Designing a Helical Minibinder Against a Propanediol Utilization Protein

The most distinctive residue of this site is an aspartate on an exposed loop, a negative charge set among small, greasy and proline neighbors. A binder here has to answer that charge and also cover the nonpolar surface around it. The target is the propanediol utilization protein from Bacillota, and the binder is a minibinder of 93 residues.

Target sequence: MNALGMIECQNIPKGIEAADSMLKAADVSLLTAQAVCAGKYIVLISGDVAAVSAAIEAGATTCGAGLIDKLVIPSIHPQVLSAVVACSDVPQPKALGIMESFSLCVAIKIADAAVKTADISLIEIRLGRGLGGKAFVVFTGDVSACEAAVRAAEATEGAQGLLAQSVVIPAPNMALIRSIY
Starting design: SSEIVRIFRRLVEESPEEGVRYFLAIYDYILSEKDKDKARKLAREIKKIVIELHSKIMVKIRYAKSEEEREFWEERLEDLSKMKELRRHLYLN

The predicted pose of the binder on its target:
Amino acid sequence: MNALGMIECQNIPKGIEAADSMLKAADVSLLTAQAVCAGKYIVLISGDVAAVSAAIEAGATTCGAGLIDKLVIPSIHPQVLSAVVACSDVPQPKALGIMESFSLCVAIKIADAAVKTADISLIEIRLGRGLGGKAFVVFTGDVSACEAAVRAAEATEGAQGLLAQSVVIPAPNMALIRSIY
Amino acid sequence: SSEIVRIFRRLVEESPEEGVRYFLAIYDYILSEKDKDKARKLAREIKKIVIELHSKIMVKIRYAKSEEEREFWEERLEDLSKMKELRRHLYLN
Repeated sequence: MNALGMIECQNIPKGIEAADSMLKAADVSLLTAQAVCAGKYIVLISGDVAAVSAAIEAGATTCGAGLIDKLVIPSIHPQVLSAVVACSDVPQPKALGIMESFSLCVAIKIADAAVKTADISLIEIRLGRGLGGKAFVVFTGDVSACEAAVRAAEATEGAQGLLAQSVVIPAPNMALIRSIY
Repeated sequence: SSEIVRIFRRLVEESPEEGVRYFLAIYDYILSEKDKDKARKLAREIKKIVIELHSKIMVKIRYAKSEEEREFWEERLEDLSKMKELRRHLYLN
């Protein structure tokens, strides 16, 4: 079973310290550890559920009062892992869906919910860098599948009030697709 | 082929630096392969190993002891971004 964990820390020095604590607490794979806009620090890991849970608890403790959010998804969809590290395998572009979130943890949650609920492929999940502290999720599928994905994201627990915007582009221009791919 | 995947996995386990060199060789091989289905299959087969290599490089960056070491590994991470070039090659033409 492959779990995904994330912490979002208000303070860069504490976030860096938290990343170290997480890697020492359990045998996990480090996917992202970086400063993001608005002076926040994020740490994204994967591994088995017990290891990810232990690492997140250690990181959250080290972050302390600066902890903005934490996340554990026990059975993360494999496409989420690929999309975060720019390894997505998207065979054919169809309609294009884009969702924007004020919360970086929510962006992960809604991406996972969308790909589990609707017949879409995740292209990219971009967390915070150059985005004013927001995140976005890019995906493709039939128009109705993209619309279902947006509805699944809106229905995700914890997403209320944190989705900034969403669009579905039914027949995107190929120049746009090449820019995004 | 399964031989390429087996060698790649072994190299990534032994040395992330050698893993990146072999990835770049696989990248060139995929670009030259005229059978698109064969190329797509290989690209899919190496994906999990590339994610593992990415993780190993992130650890190297995090624990780098000098600016030079950190820059070296950041460049190696940039080499892996060629996975985006592969998907453009395989799926948009």

The aspartate is the target's D89, in the loop from A86 to P93. In the starting design, binder helix 3 ran from this loop, where R44 packed on D89, past strand residues L30 and L31 to the target helix holding I16, D20 and L23. Binder helix 4 covered the other side, with Y91 hydrogen-bonded to D89 and L92 among P93, I177, R178 and Y181. The structures and the binding outcomes below were all calculated; none was measured. Whether any of these designs binds in reality is unknown.

1. The first trial made the swap V20A in the starting design, the first parent. V20 sat on binder helix 2 and had no steady contact with the target. The swap was computed to be neutral, and the parent stayed as it was. A20 had no steady contact either, so trimming a side chain away from the interface probably left the binding surface unchanged.

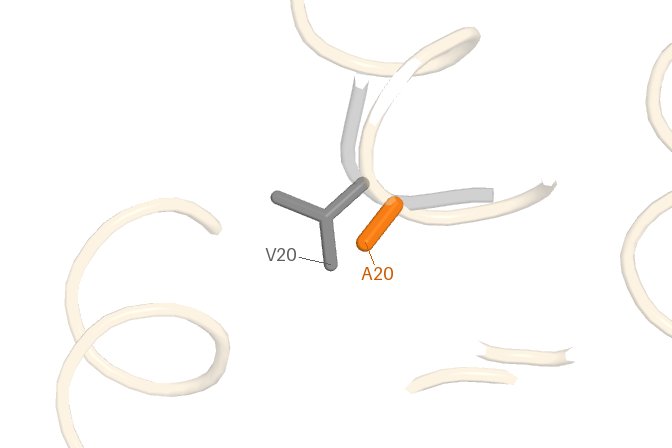
Close-up of V20A, with the old side chain in gray and the new one in orange; no target residue (blue) is close enough to be drawn. Dashes in these pictures mark polar contacts in a single prediction; only those that persist from model to model count as bonds in the text.

2. The second trial combined A43R, V50T and M83F. A43 had no steady contact, while V50 and M83 both packed on the target's C87. Together the swaps were predicted to strengthen binding, and all three were carried into the new parent. R43 formed a salt bridge with D89 and a hydrogen bond to the backbone of S88; F83 still packed on C87, and T50 only grazed it. The new charge pairing at D89 may have helped, but the trial cannot divide the credit.

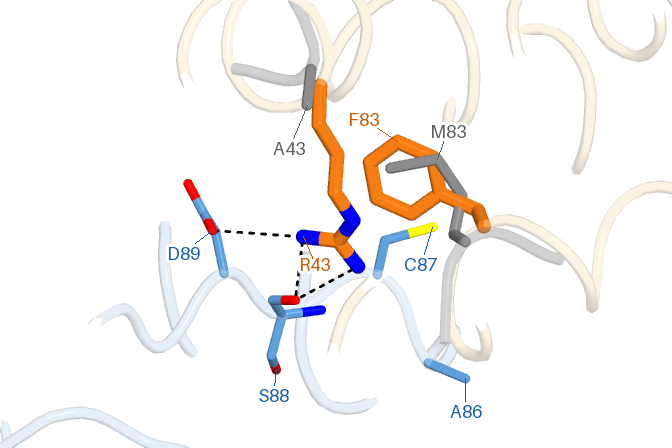
Close-up of M83F and A43R beside the target's A86, C87, S88 and D89.

3. Next came I51L, F83Q and Y91E. In the parent, I51 packed on S82, V85 and C87, F83 on C87, and Y91 on P91 while hydrogen-bonding to D89. The set was computed to be strongly unfavorable, and the parent was kept. The model found no reliable placement for this variant, so there are no new contacts to read. One likely contributor is Y91E, which would bring a second negative charge toward D89.

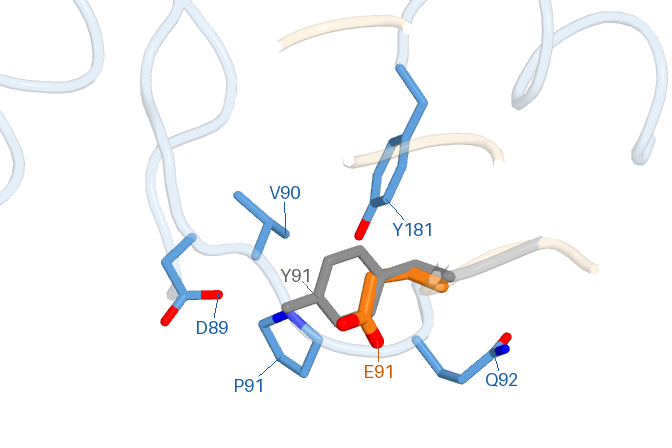
Close-up of Y91E with the target's D89, V90, P91, Q92 and Y181.

4. This trial tested R87W alone. R87, on helix 4, packed on the target's Y181 and hydrogen-bonded to the backbone of I123. The swap was predicted to weaken binding, so R87 stayed. W87 did spread over D89, V90, P93, I123 and Y181, with a hydrogen bond to the backbone of V90. However, the bond to I123 was gone, as was one from the neighboring R88 to the backbone of R178. Lost polar contacts may have outweighed the added surface.

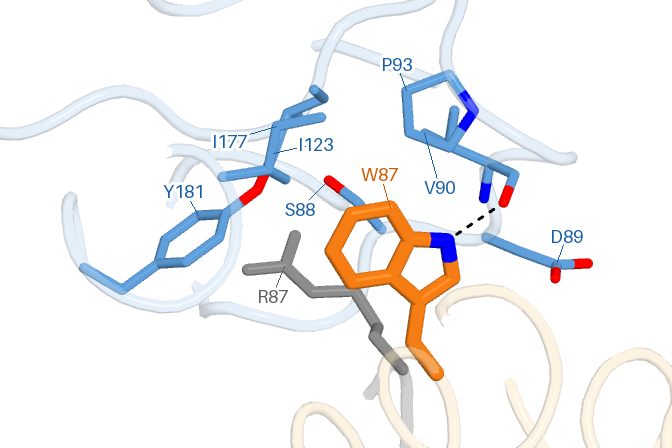
Close-up of R87W with the target's S88, D89, V90, P93, I123, I177 and Y181.

5. R44E, M58Q and V59T were then made together. R44 packed on D89 and paired with its charge, M58 packed on L30 and T32, and V59 lightly touched L30. The combination was computed to be unfavorable, and the parent was retained. E44 now faced D89 with like charge, a probable source of repulsion. Q58 gained a hydrogen bond to the backbone of L31, T59 changed little, and the binder's H54 lost its contacts with L31.

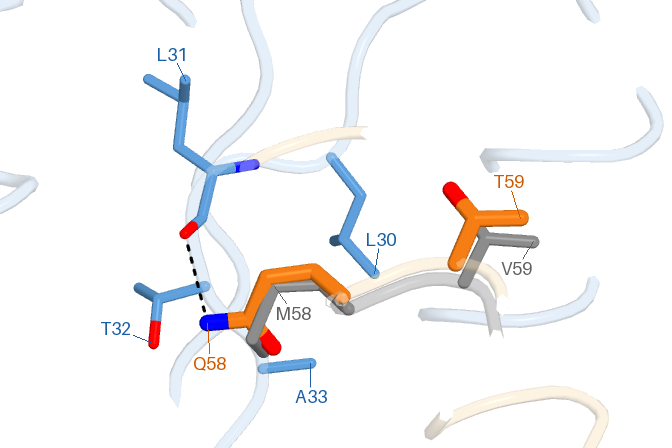
Close-up of M58Q and V59T with the target's L30, L31, T32 and A33.

6. The swaps here were H54R, Y63R and K84R. H54 packed on L31 and V85 and hydrogen-bonded to the backbone of L31; Y63 hydrogen-bonded to D20 and packed on L23; K84 packed on A86, close to the like charge of R126. Binding was predicted to weaken, and none of the swaps was kept. R84 gained a salt bridge with E124, and R54 kept its hydrogen bond, but R63 made only slight contact with L23 and K24. Losing the tyrosine's contacts may have cost more than the new salt bridge returned.

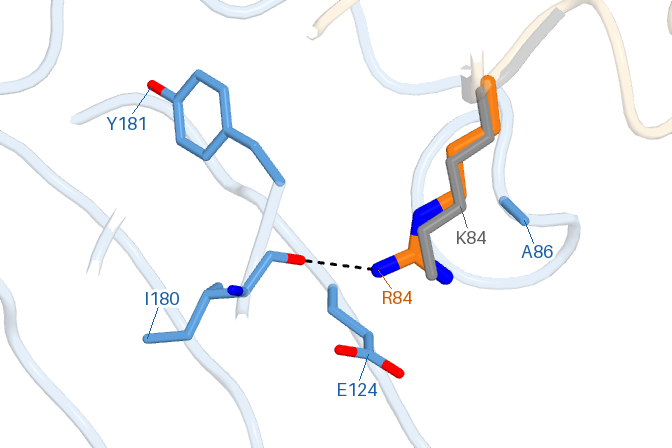
Close-up of K84R with the target's A86, E124, I180 and Y181.

7. K84E was tried alone, reversing the charge of the side chain that packed on A86 near R126. It was computed to be strongly unfavorable, and K84 remained. No dependable pose emerged. An acid might have been expected to suit R126, but E124 is also nearby, and repulsion from it is a possible reason.

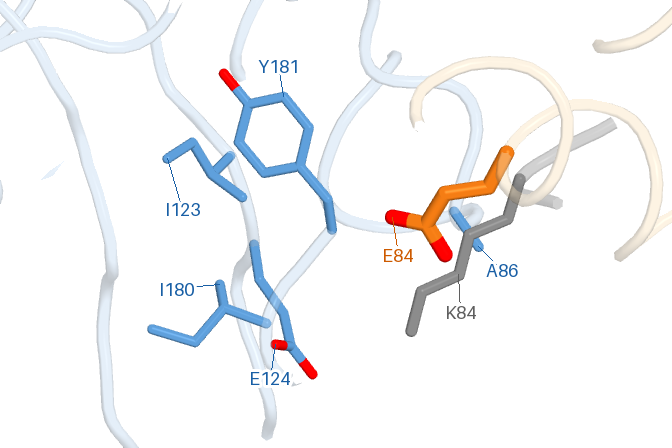
Close-up of K84E with the target's A86, I123, E124, I180 and Y181.

8. This trial joined R43G, K47H and Y63T. R43 held D89 and the backbone of S88, K47 packed on C87, and Y63 reached D20 and L23. The predicted loss of binding was large, and the parent was unchanged. The model could not settle the variant on the target. Glycine has no side chain with which to replace R43's contacts, which may be part of the cause, though the swaps were not separated.

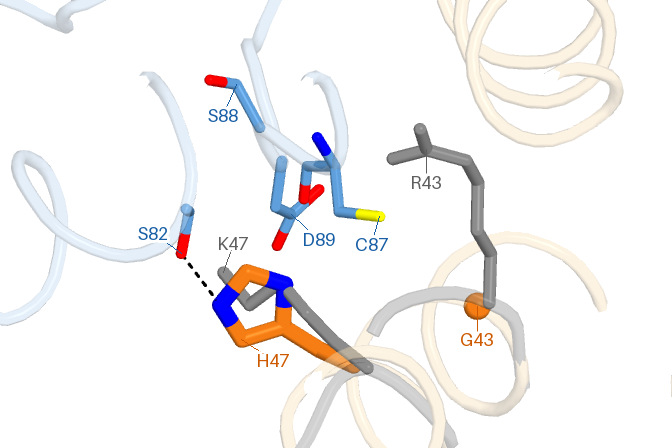
Close-up of K47H and R43G with the target's S82, C87, S88 and D89.

9. R43K, S55I and L92H came next. R43 made the contacts just described, S55 hydrogen-bonded to the backbone of L30, and L92 packed among P93, I177, R178 and Y181. The trio was computed to be far less favorable than the parent, which was kept. Again there was no trustworthy pose. Isoleucine's side chain cannot hydrogen-bond as serine's did, a plausible but unisolated cause.

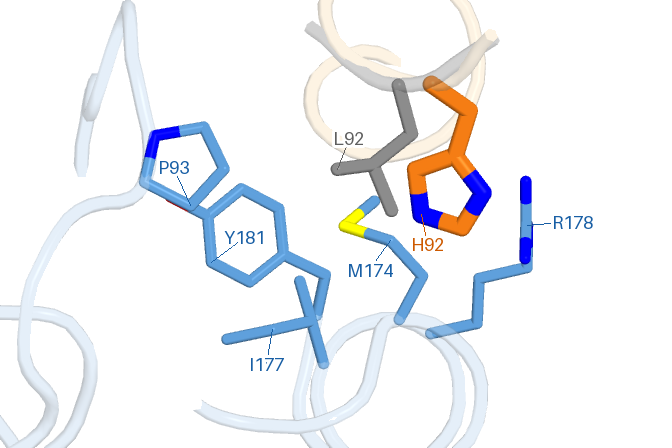
Close-up of L92H, laid onto the earlier design's pose, with the target's P93, M174, I177, R178 and Y181.

10. The swaps M58F, R88D and Y91T followed. M58 packed on L30 and T32; R88 packed on Y181 and hydrogen-bonded to the backbones of R178 and Y181; Y91 packed on P91 and hydrogen-bonded to D89. Binding was predicted to weaken severely, so the parent stood. The new side chains had no well-defined positions. Threonine is much smaller than tyrosine and lacks its ring, so lost contact at position 91 may have contributed.

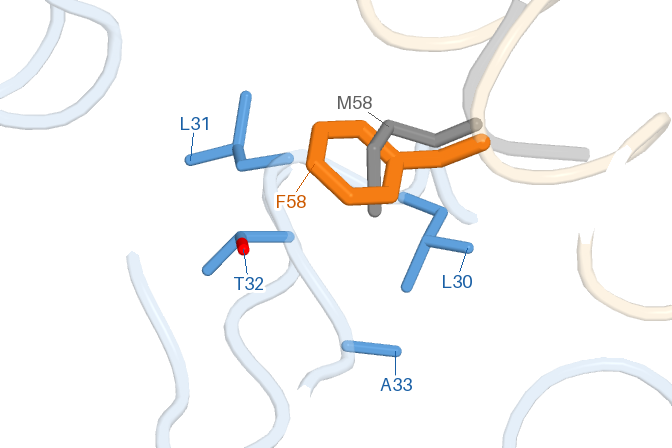
Close-up of M58F with the target's L30, L31, T32 and A33.

11. K47I was made alone, at a helix 3 position where lysine packed on C87. It was computed to be favorable, and I47 entered the parent. I47 packed on D89 instead, while R43 lost its salt bridge with that residue. These contacts do not explain the gain.

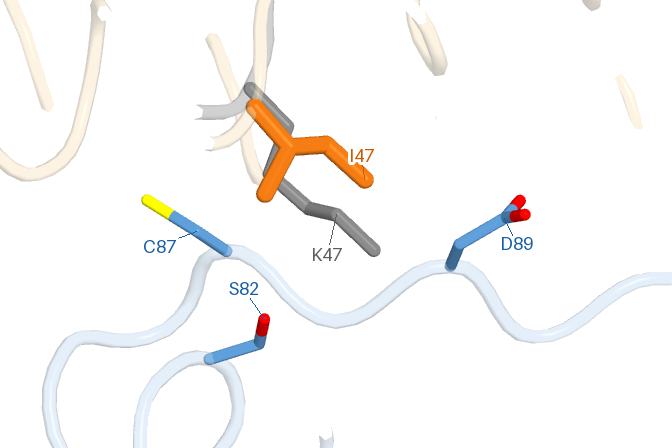
Close-up of K47I with the target's S82, C87 and D89.

12. H54L, V59L and R62F were tested as a set. H54 packed on L31 and V85 and hydrogen-bonded to the backbone of L31, V59 packed on L30, and R62 lightly touched I16 and A19. The outcome was strongly unfavorable by prediction, and the parent was kept. No pose could be trusted. Leucine cannot replace the histidine's hydrogen bond, a possible cause that this set could not isolate.

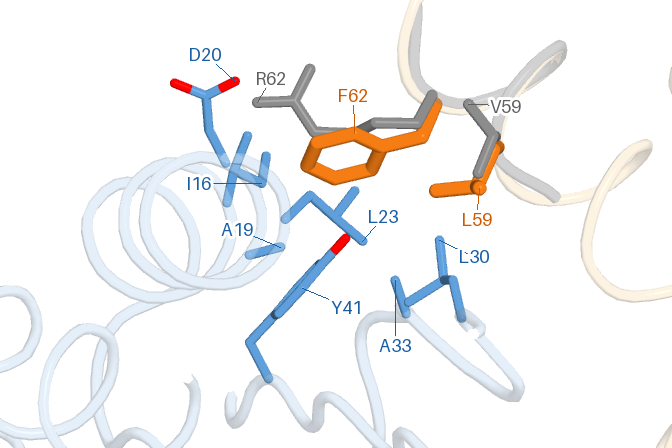
Close-up of R62F and V59L, laid onto the earlier design's pose, with the target's I16, A19, D20, L23, L30, A33 and Y41.

13. I51L, R87E and R88M were combined. I51 packed on S82, V85 and C87, R87 on Y181 with a hydrogen bond to the backbone of I123, and R88 on Y181. The combination was predicted to weaken binding greatly, leaving the parent in place. The variant's placement was uncertain. Reversing the charge at R87 may have disrupted its contacts, but the swaps cannot be told apart.

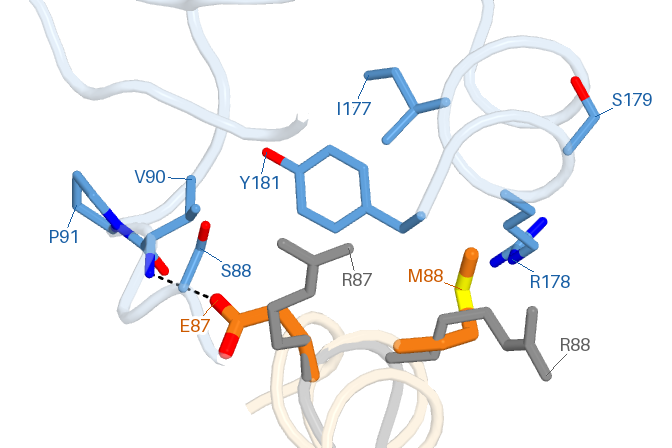
Close-up of R87E and R88M with the target's S88, V90, P91, I177, R178, S179 and Y181.

14. R62F was then made by itself, replacing the arginine that lightly touched I16 and A19. It was computed to be highly favorable, and F62 joined the parent. The ring packed on I16, A19, D20 and L23, and the neighboring Y63 now packed on D20 as well. A nonpolar aromatic side chain probably suits this largely greasy patch better than a charged one.

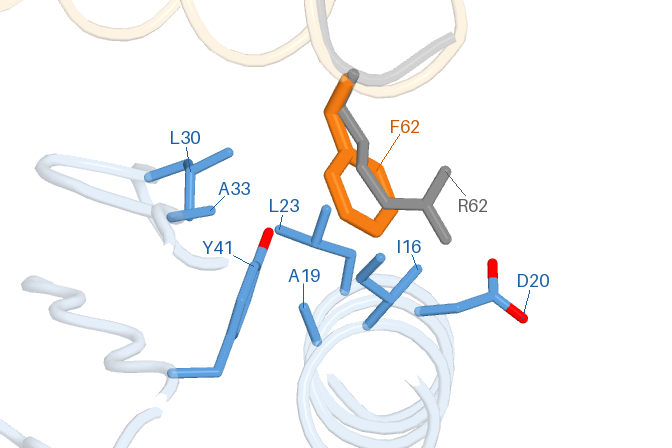
Close-up of R62F with the target's I16, A19, D20, L23, L30, A33 and Y41.

15. H54L was also tried alone, at the histidine that packed on L31 and V85 and hydrogen-bonded to the backbone of L31. A large loss of binding was predicted, and H54 stayed. The model gave no firm pose. Leucine is nonpolar and cannot make the hydrogen bond, the likeliest reason.

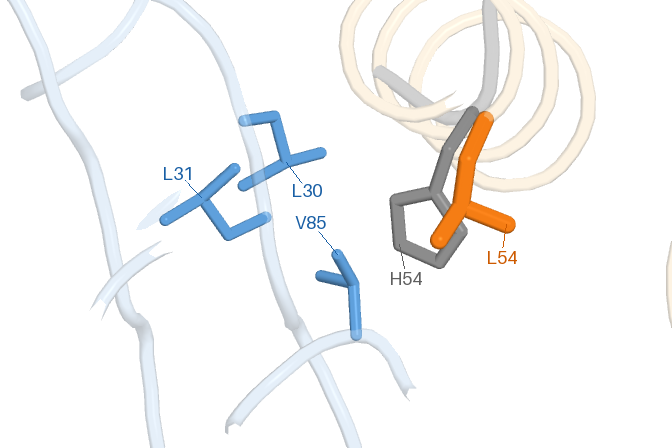
Close-up of H54L, laid onto the earlier design's pose, with the target's L30, L31 and V85.

16. I47W replaced the isoleucine that packed on D89. It was predicted to weaken binding, and I47 was retained. W47 packed on P78 and S82 instead, and R43 regained its salt bridge with D89. Tryptophan's bulk may fit poorly here, though the contacts do not settle it.

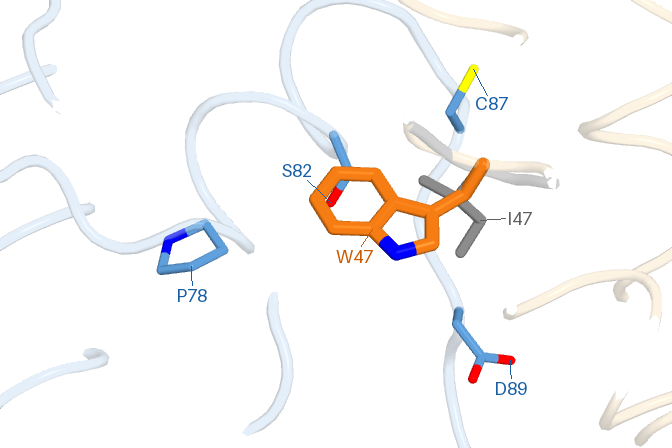
Close-up of I47W with the target's P78, S82, C87 and D89.

17. R88M replaced the arginine that packed on Y181 and hydrogen-bonded to the backbones of R178 and Y181. It was computed to be neutral, and the parent kept R88. M88 packed on R178; that nonpolar contact may have offset the lost hydrogen bonds.

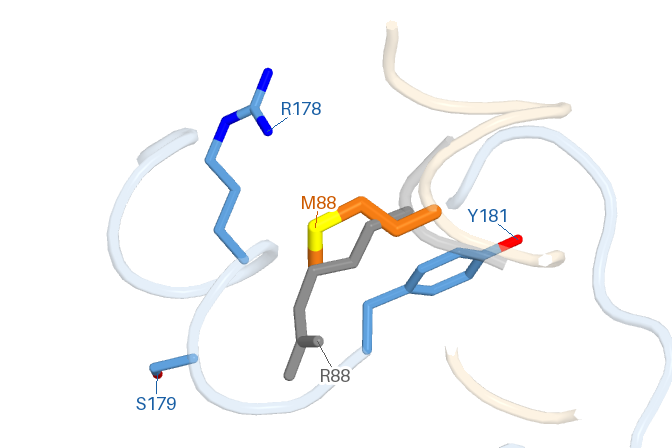
Close-up of R88M with the target's R178, S179 and Y181.

The overall best was therefore the parent from trial 14, carrying A43R, K47I, V50T, R62F and M83F. It was predicted to bind far more strongly than the starting design.

Final design: SSEIVRIFRRLVEESPEEGVRYFLAIYDYILSEKDKDKARKLRREIIKITIELHSKIMVKIFYAKSEEEREFWEERLEDLSKFKELRRHLYLN

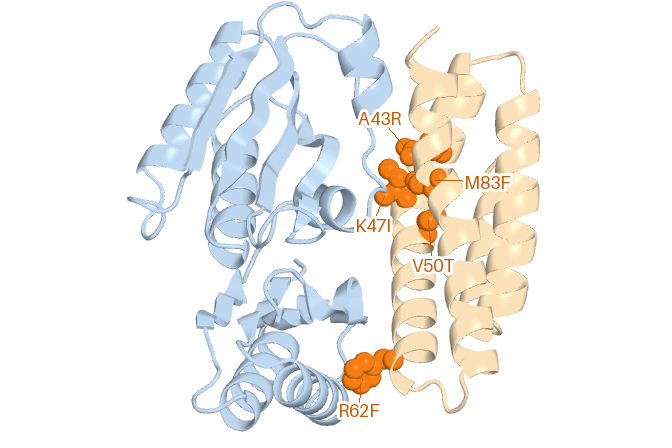
The whole final complex, with the target in pale blue, the binder in pale orange, and the side chains that differ from the start as orange spheres.

What this target wants from a binder, as far as the predictions show, is a helix pair that matches each patch in kind. Near D89, they favor positive or hydrogen-bonding side chains: R44 and Y91 touch it in the final model, and R43 holds the neighboring S88 backbone. Acids at 44 and 91 appeared only in losing groups, so caution there is sensible but unproven. Position 47 favored isoleucine over both lysine and tryptophan.

Along the middle of helix 3, H54 is the best-supported polar contact, since H54L failed alone. I51, S55 and M58 are worth keeping, though their swaps were never tested singly. At the far end, F62 has the clearest support: an aromatic, nonpolar side chain over I16, A19 and L23. Y63 beside it should probably stay, to reach D20.

On helix 4, the predictions favor keeping K84 and R87, and avoiding an acid at 84 or tryptophan at 87. F83 on C87 and L92 near Y181 look suitable, with only grouped evidence. Position 88 tolerated methionine, and position 20, away from the interface, tolerated alanine. The broader lesson is that added contact alone does not ensure a better prediction: W87 touched more of the target and still lost ground.